# Editing an antibody Fv against a DNA ligase BRCT domain

The target was the BRCT domain of DNA ligase from Azobacteroides pseudotrichonymphae genomovar. CFP2.

Target sequence: FIDNKLAGKTFIISGIFRKYSRDKYKELIENNGGKNVSSLSAKTDFILSGVNMGPVKLIKAQRFGIKIISEDEFLKMIE

Starting heavy chain (HC) and light chain (LC), each numbered sequentially: VH: EVQLVESGGGLVQPGGSLRLSCAASGFTFGDYYMHWVRQAPGKGLEWVAKIYPEYGLAYYADSVKGRFTISADTSKNTAYLQMNSLRAEDTAVYYCSRGLRRKNYMTLAYWGQGTLVTVSS VL: DIQMTQSPSSLSASVGDRVTITCRASQDIYDFLAWYQQKPGKAPKLLIYSASTLQSGVPSRFSGSRSGTDFTLTISSLQPEDFATYYCQQGASLYSVTFGQGTKVEIK

In silico complex, binder last:
């Protein structure tokens, strides 16, 4: 069963999370029709950002205009 | 051809509430961040809030957190700012603005004409 | 929070003068800075984004530059329509926006 709430959206997972593991967030992305990617590009839609996101990813997000969302915001997107 | 039209400003007493609207046209509304920016009489620009309408992802300035709620209705191409517990220092012209592009959403390229909110006894 | 310190708060100039306005960021914001022009009773107008990229329709007498955390808006030859208030704005945090306090450019 795959929900379509994130259909066509690509995500990078970065940082340390409070509620779920990175693997669980990957599962949540995929179960809702999204795609977890391993590297940032101009085609990436969102960074799901925990605390302590590295500066290289932040700089790339700024350069590519990638939307940064917190874990609480991500969980709202899939409700 | 992007157009943004604010409405809903007026005179309100301290502690009161007011809802502002920003009617948008000329672009795919749900996929662009919308911002509210205010300017008190004779003062500079102060960012208030932003929303990504497709998912309702909202962020607020510390000065308004807990009192203001930004929202959007993609079926009406309209963003809203619900202002509660209003204070005299909330008196300002309120502008809505759209990000320059989908991938450059923190540059405020398109602006409405503004709507005046006056909070006074 | 990223603070933007804009200077001067006001200046007087004559038509034809070269005008320079500066903003300093409290931390590195790379090139994620915009400049706006605002005339009385009007909404702000985007002049420059990404520190130095001129917005479409903005005259070439406007330019922007960056040196570290210091950013400069330059008007090479001031025109009558350029008397206005100018704001810098950072967007580097990607969560929130911060403006400088503004610089009013007045007729000498």
């Amino acid at each position: 069963f795959i929900d379509n709430k994130l259909a066509g959206k690509t995500f990078i997972i970065s940082g340390i999370f409070r509620k779920y593991s990175r693997d669980k967030y990957k599962e949540l992305i995929e179960n809702n029709g999204g795609k977890n990617v391993s590297s940032l590009s101009a085609k990436t839609d969102f960074i799901l950002s925990g605390v302590n996101m590295g500066p290289v990813k932040l700089i790339k997000a700024q350069r590519f205009g990638i939307k940064i969302i917190s874990e609480d915001e991500f969980l709202k997107m899939i409700e | 051809e992007v157009q943004l039209v604010e409405s809903g400003g007026g005179l309100v007493q301290p502690g009161g509430s007011l809802r502002l609207s920003c009617a948008a046209s000329g672009f795919t509304f749900g996929d662009y961040y919308m911002h509210w920016v205010r300017q008190a009489p004779g003062k500079g620009l102060e960012w208030v809030a932003k929303i990504y309408p497709e998912y309702g992802l909202a962020y607020y300035a510390d000065s308004v957190k807990g009192r203001f709620t930004i929202s959007a209705d993609t079926s009406k191409n309209t963003a809203y700012l619900q202002m509660n517990s209003l204070r005299a220092e909330d008196t300002a012209v309120y502008y809505c603005s759209r990000g320059l592009r989908r991938k450059n959403y923190m540059t405020l390229a398109y602006w409405g004409q503004g709507t005046l909110v006056t909070v006074s006894s | 929070d990223i603070q933007m310190t804009q200077s001067p708060s006001s200046l007087s100039a004559s038509v034809g003068d070269r005008v320079t306005i500066t903003c300093r960021a409290s931390q590195d914001i790379y090139d994620f800075l915009a400049w706006y022009q605002q005339k009385p009773g009007k909404a702000p107008k985007l002049l420059i984004y990404s520190a130095s990229t001129l917005q479409s329709g903005v005259p070439s007498r406007f330019s922007g530059s960056r040196s570290g955390t210091d950013f400069t808006l330059t008007i090479s030859s001031l025109q009558p329509e350029d008397f206005a208030t100018y704001y810098c704005q950072q967007g580097a945090s990607l969560y929130s926006v911060t403006f400088g306090q503004g610089t009013k450019v007045e007729i000498k």

All structures and changes in binding described here were computed, and none was checked by experiment.

## LC D to N at position 31 and F to L at position 32

In the starting design, the first baseline, LC D31 formed a salt bridge with target R63, and its CDR-L1 neighbor F32 lay against target Q62 and R63. Predicted binding was reduced with asparagine and leucine in their places. The mutant could not be placed reliably on the target. Losing the charge, the ring or both may have been responsible.

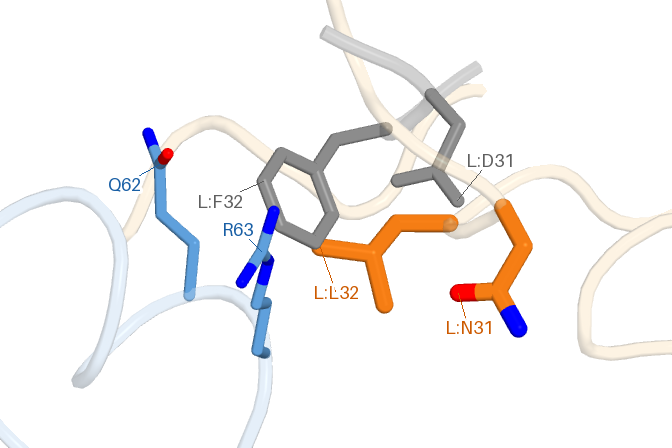
LC D to N at position 31 and F to L at position 32, with old side chains in gray, new ones in orange, and target Q62 and R63 in blue. These views use one predicted model apiece and draw its polar contacts as dashes; a bond that most other predictions lack is treated as absent in the text.

## HC Y to M at position 52

Methionine replaced HC Y52, a CDR-H2 residue that rested against target K67. Predicted affinity decreased, and the new contacts were uncertain. A flat ring can support the long hydrocarbon stem of a lysine, which flexible methionine may do less well.

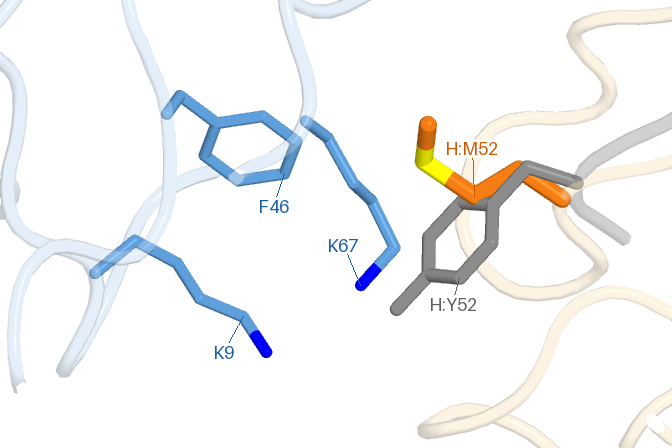
HC Y to M at position 52, with target K9, F46 and K67.

## LC F to N at position 32

LC F32, which touched target Q62 and R63, was changed on its own to asparagine. Predicted binding was weaker. No dependable arrangement emerged, but a small polar amide probably could not cover those side chains as the phenyl ring had.

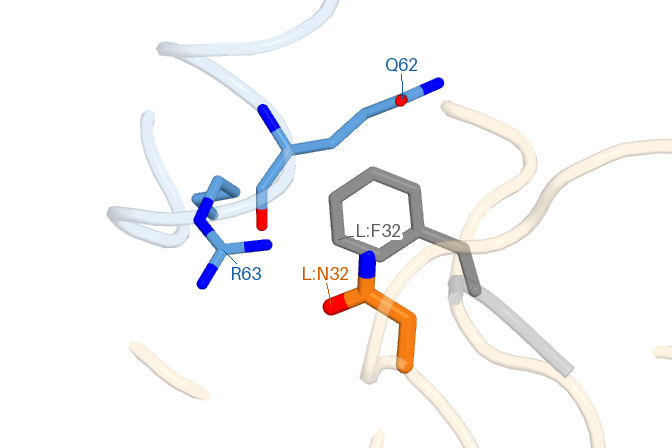
LC F to N at position 32, beside target Q62 and R63.

## HC Y to Q at position 59 and Y to W at position 105

HC Y59 leaned on target E73 and hydrogen-bonded to both it and the target I68 backbone. HC Y105, in CDR-H3, touched target K67 and hydrogen-bonded to the target I66 backbone. With glutamine at 59 and tryptophan at 105, the mutant was less likely to bind, by the model. Its contacts were unresolved. Tryptophan is bulkier and lacks tyrosine's hydroxyl, but either edit could have caused the loss.

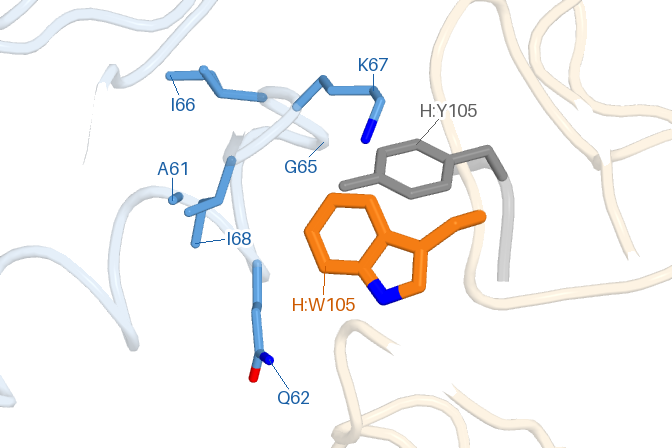
HC Y to W at position 105, with target residues including I66, K67 and I68.

## HC Y to N at position 52

Asparagine took the place of the HC Y52 ring that lay along target K67. Predicted affinity decreased. The model gave no trustworthy placement, though asparagine was plausibly too short and polar to offer the lysine a similar surface.

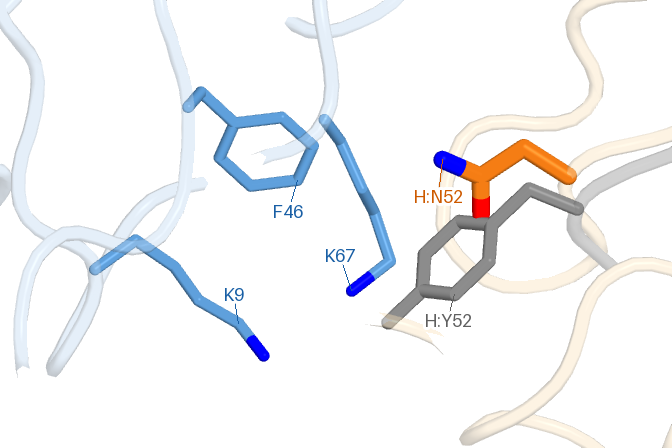
HC Y to N at position 52, overlaid on the baseline pose with target K9, F46 and K67.

## HC Y to R at position 52 and LC F to L at position 32

This mutant exchanged HC Y52, against target K67, for arginine, and LC F32, against target Q62 and R63, for leucine. Predicted binding was reduced, and the geometry was uncertain. Arginine may have been repelled by nearby target lysines, although that could not be separated from the removal of both rings.

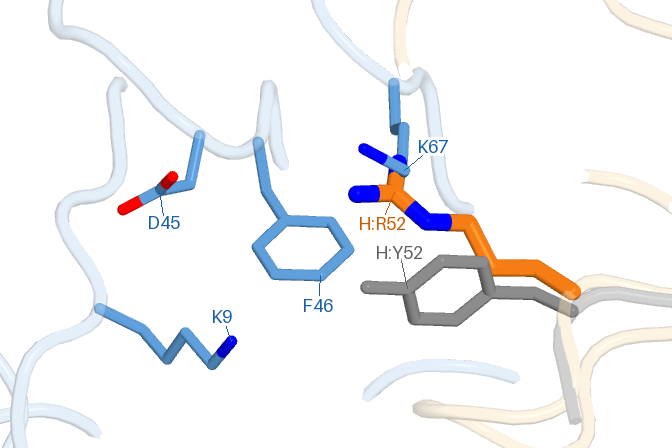
HC Y to R at position 52, overlaid on the baseline pose with target K9, D45, F46 and K67.

## HC Y to R at position 33 and Y to I at position 59

HC Y33, in CDR-H1, touched target K67, while HC Y59 hydrogen-bonded to target E73 and the I68 backbone. Changing them to arginine and isoleucine weakened predicted binding. The complex could not be modelled with confidence. Positive charge near the lysine and isoleucine's inability to form side-chain hydrogen bonds were both possible causes.

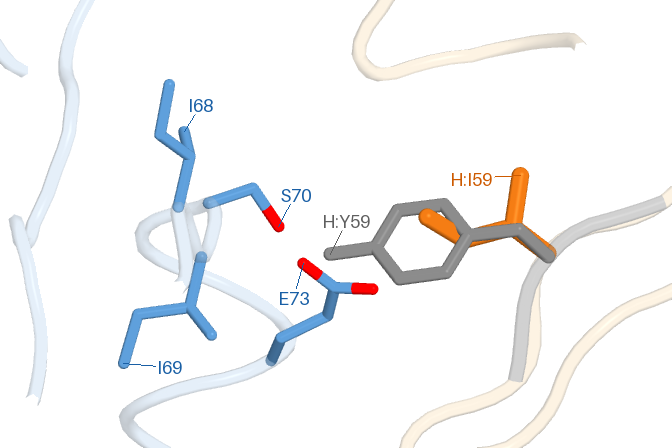
HC Y to I at position 59, overlaid on the baseline pose with target I68, I69, S70 and E73.

## LC S to L at position 93

LC S93, in CDR-L3, had no consistent contact with the target. With leucine there, predicted binding improved, and this mutant became the baseline.

The leucine made no lasting contact either. Nearby, the LC G91 backbone gained a hydrogen bond to target Q62, and LC L94 lost contact with target A61. The benefit may have been indirect, through a shift in how the loop sat.

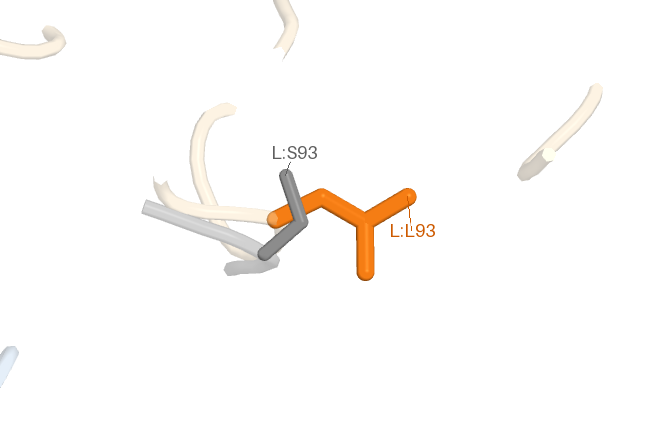
LC S to L at position 93, with no target residue close enough to draw.

## HC K to Q at position 103

Glutamine replaced HC K103, a CDR-H3 residue that hydrogen-bonded to the target T44 backbone and touched target G65. Predicted affinity decreased relative to the new baseline.

HC Q103 lay against target F64 and G65 without the bond to T44, and HC Y105 lost its bond to the target I66 backbone. The shorter, neutral side chain seemed to loosen the loop's hold on the target's main chain.

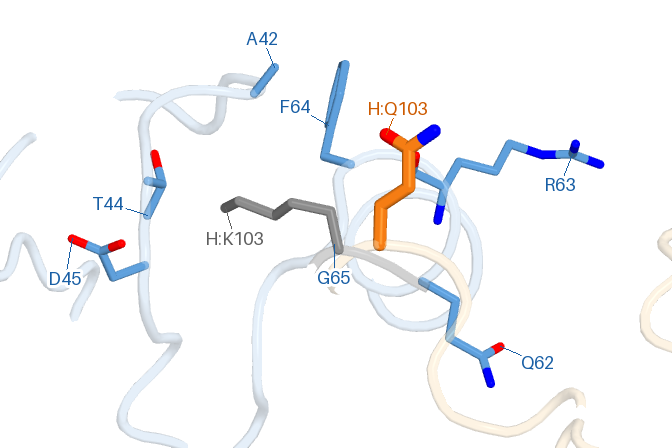
HC K to Q at position 103, with target residues including T44, F64 and G65.

## HC L to Y at position 57

HC L57, in CDR-H2, made a hydrophobic contact with target M77. Tyrosine in its place left predicted binding much weaker. No reliable structure showed why, but the longer, rigid side chain may not have fitted a space that suited leucine.

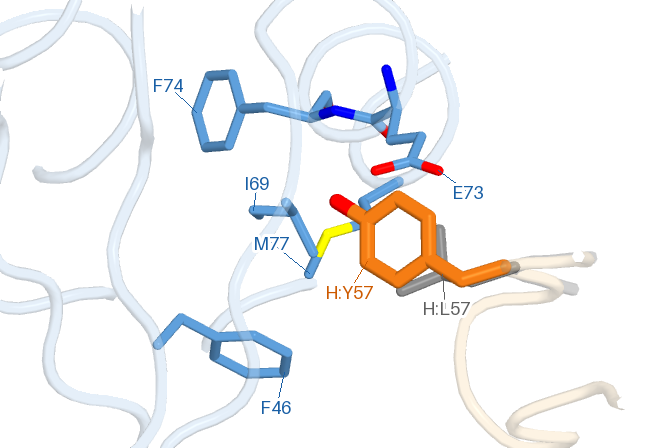
HC L to Y at position 57, overlaid on the baseline pose with target F46, I69, E73, F74 and M77.

## HC Y to Q at position 52

HC Y52, still alongside target K67, was changed to glutamine. By the model, this mutant was far less likely to bind, and its position on the target was unclear. Together with the methionine and asparagine results, this suggested a need for the broad face of a ring.

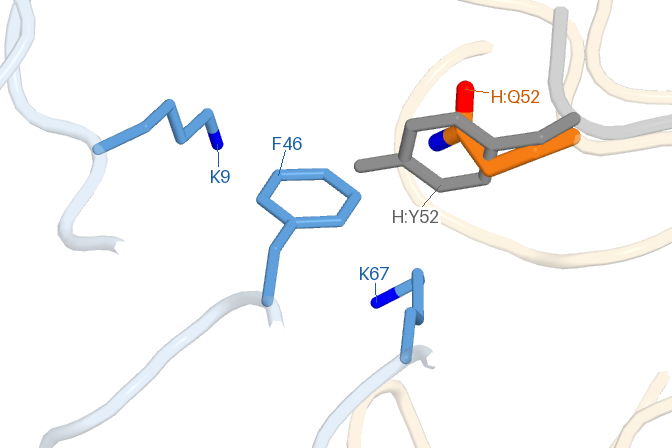
HC Y to Q at position 52, near target K9, F46 and K67.

## HC R to K at position 102 and LC A to I at position 92

HC R102, which only grazed target G65 and K67, became lysine. LC A92, by now in marginal contact with target Q62, became isoleucine. Predicted affinity increased greatly, and both edits joined the baseline.

HC K102 stayed as peripheral as the arginine, whereas LC I92 reached target I59. LC L93, carried over from earlier, now nestled against target Q62 and I68 and formed a backbone hydrogen bond to Q62, while LC L94 lost its contact with that glutamine. A closer hydrophobic fit of CDR-L3 was a plausible explanation, though neither edit was tested alone.

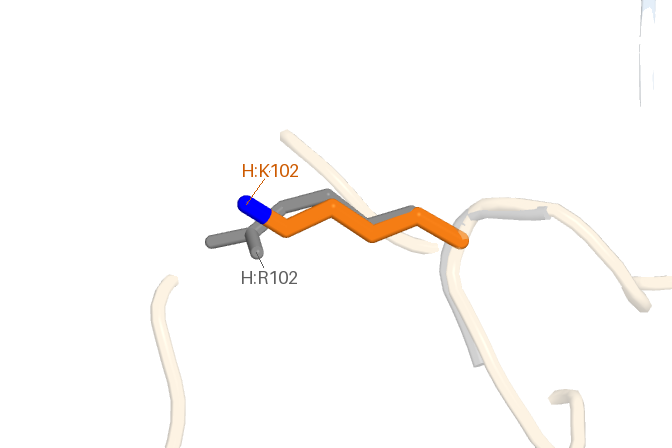
HC R to K at position 102, with no target residue near enough to show.

## HC Y to W at position 59 and LC D to Q at position 31

In this baseline, HC Y59 touched and hydrogen-bonded to target E73, and LC D31 kept its salt bridge with target R63. Substituting tryptophan and glutamine reduced predicted binding.

HC W59 preserved the tyrosine's interactions, but LC Q31 only brushed target R63. Elsewhere, HC L57 gained contact with target K76, and HC Y55 lost contact with target F46. The missing salt bridge was a likely contributor, although the larger ring may also have disturbed CDR-H2.

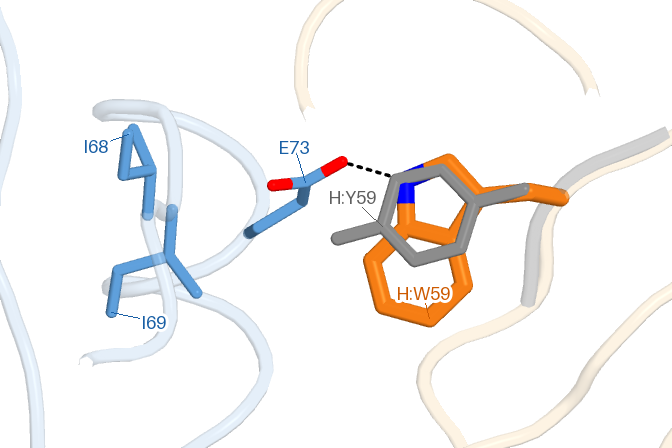
HC Y to W at position 59, with target I68, I69 and E73.

## HC Y to V at position 105

Valine replaced HC Y105, which lay against target K67 and hydrogen-bonded to the target I66 backbone. Predicted binding was weaker. HC V105 made no persistent contact, probably because it had neither the ring's reach nor its hydroxyl.

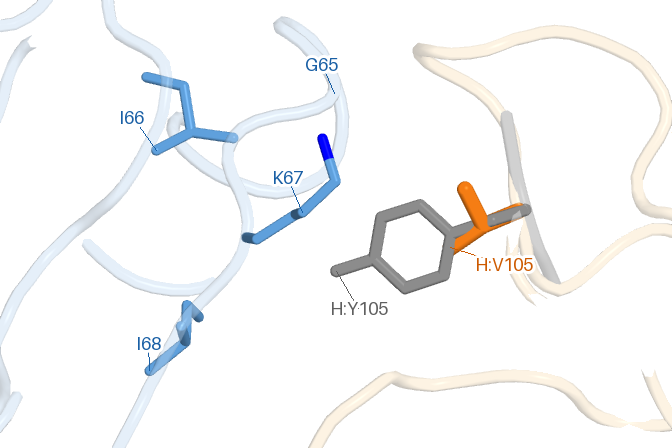
HC Y to V at position 105, with target G65, I66, K67 and I68.

## LC G to D at position 91

LC G91 used its backbone to hydrogen-bond to target Q62. With aspartate there, predicted affinity decreased sharply. LC D91 lost that bond and found no stable substitute. Glycine tolerates tight spaces and unusual backbone angles, so a charged side chain may have crowded or reshaped the loop.

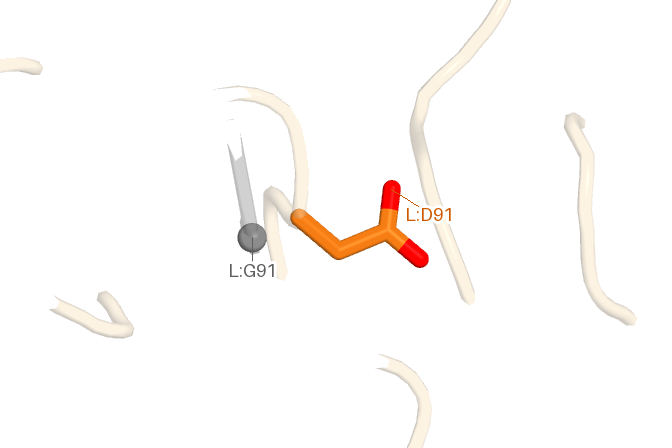
LC G to D at position 91, with no target residue close enough to appear.

## HC M to W at position 106 and LC F to W at position 32

Tryptophan replaced both HC M106, which scarcely reached target Q62, and LC F32, which now touched target I59, Q62 and R63. Predicted binding was greatly reduced, and the model settled on no convincing arrangement. The large rings may have overcrowded the area around target Q62, but their separate effects were unknown.

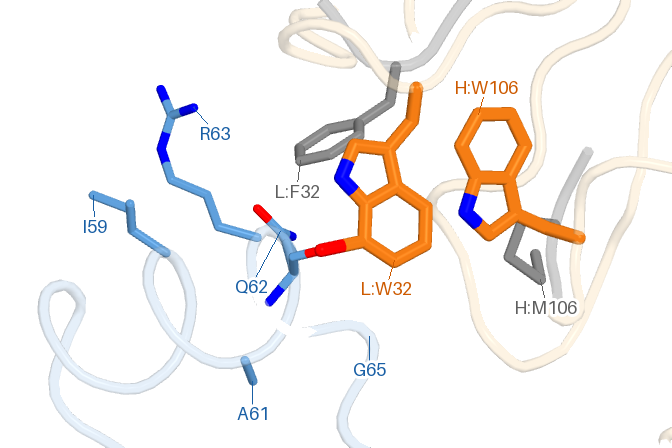
HC M to W at position 106 and LC F to W at position 32, with target residues including I59, Q62 and R63.

## HC Y to R at position 59

HC Y59, touching and hydrogen-bonded to target E73, was changed to arginine. Predicted binding was stronger, and the edit was kept.

HC R59 formed a salt bridge with target E73 and a hydrogen bond to the target I68 backbone. Arginine's positively charged tip can donate hydrogen bonds in several directions, which probably suited an acidic side chain lying near a backbone carbonyl.

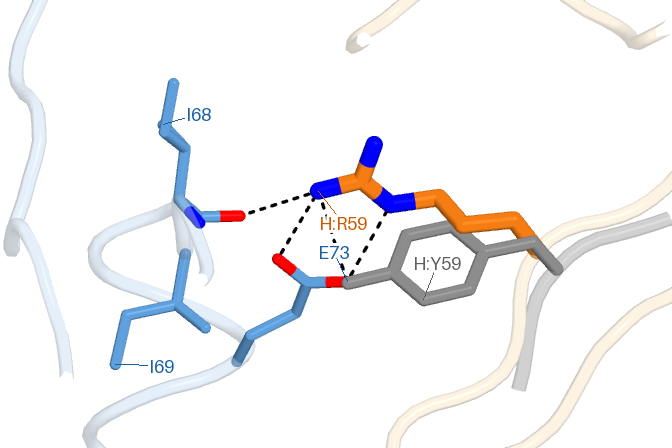
HC Y to R at position 59, beside target I68, I69 and E73.

## The final design

The best design carried HC Y to R at position 59, HC R to K at position 102, LC A to I at position 92 and LC S to L at position 93. Its predicted binding was much stronger than the starting design's, and its interface was modelled with confidence.

Final sequence: VH: EVQLVESGGGLVQPGGSLRLSCAASGFTFGDYYMHWVRQAPGKGLEWVAKIYPEYGLARYADSVKGRFTISADTSKNTAYLQMNSLRAEDTAVYYCSRGLRKKNYMTLAYWGQGTLVTVSS VL: DIQMTQSPSSLSASVGDRVTITCRASQDIYDFLAWYQQKPGKAPKLLIYSASTLQSGVPSRFSGSRSGTDFTLTISSLQPEDFATYYCQQGILLYSVTFGQGTKVEIK

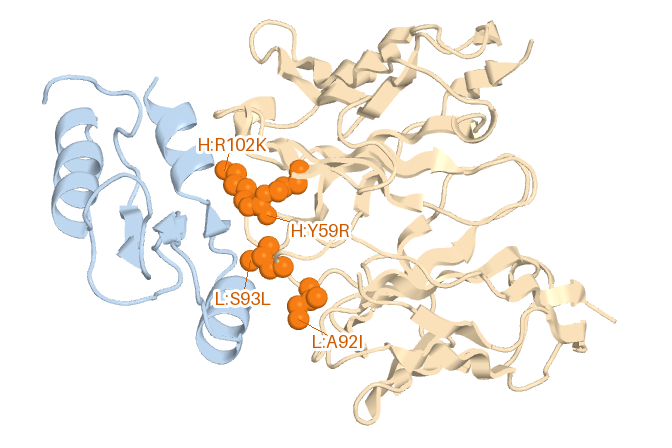
The whole final complex, with the target in pale blue, the binder in pale orange and side chains that differ from the start as orange spheres.

## What this target wants from a binder

Along the target helix bearing L58, I59, Q62 and R63, the predictions favored hydrophobic side chains supported by backbone hydrogen bonds. In the final model, LC I92 met target I59, LC L93 and L94 covered target L58 and nearby I68, and the backbones of LC G91 and L93 held target Q62. The predictions also favored keeping glycine at LC 91, phenylalanine at LC 32 and, less certainly, an acid at LC 31 opposite target R63.

Around target K67, they favored tyrosines at HC 52 and 105, with lysine at HC 103 beside target G65. HC Y33 also touched target K67 but was never changed alone. Near target E73 and M77, the preferred residues were positively charged arginine at HC 59 and aliphatic leucine at HC 57. HC E54 paired with target K9, HC Y55 covered target L6, F46 and M77, and LC Y30 touched target I59, but alternatives at those positions went untested.

The predictions argued against trading the rings at HC 52, HC 105 or LC 32 for smaller or more flexible side chains. Among single edits, those most worth avoiding were glutamine at HC 52, tyrosine at HC 57 and aspartate at LC 91.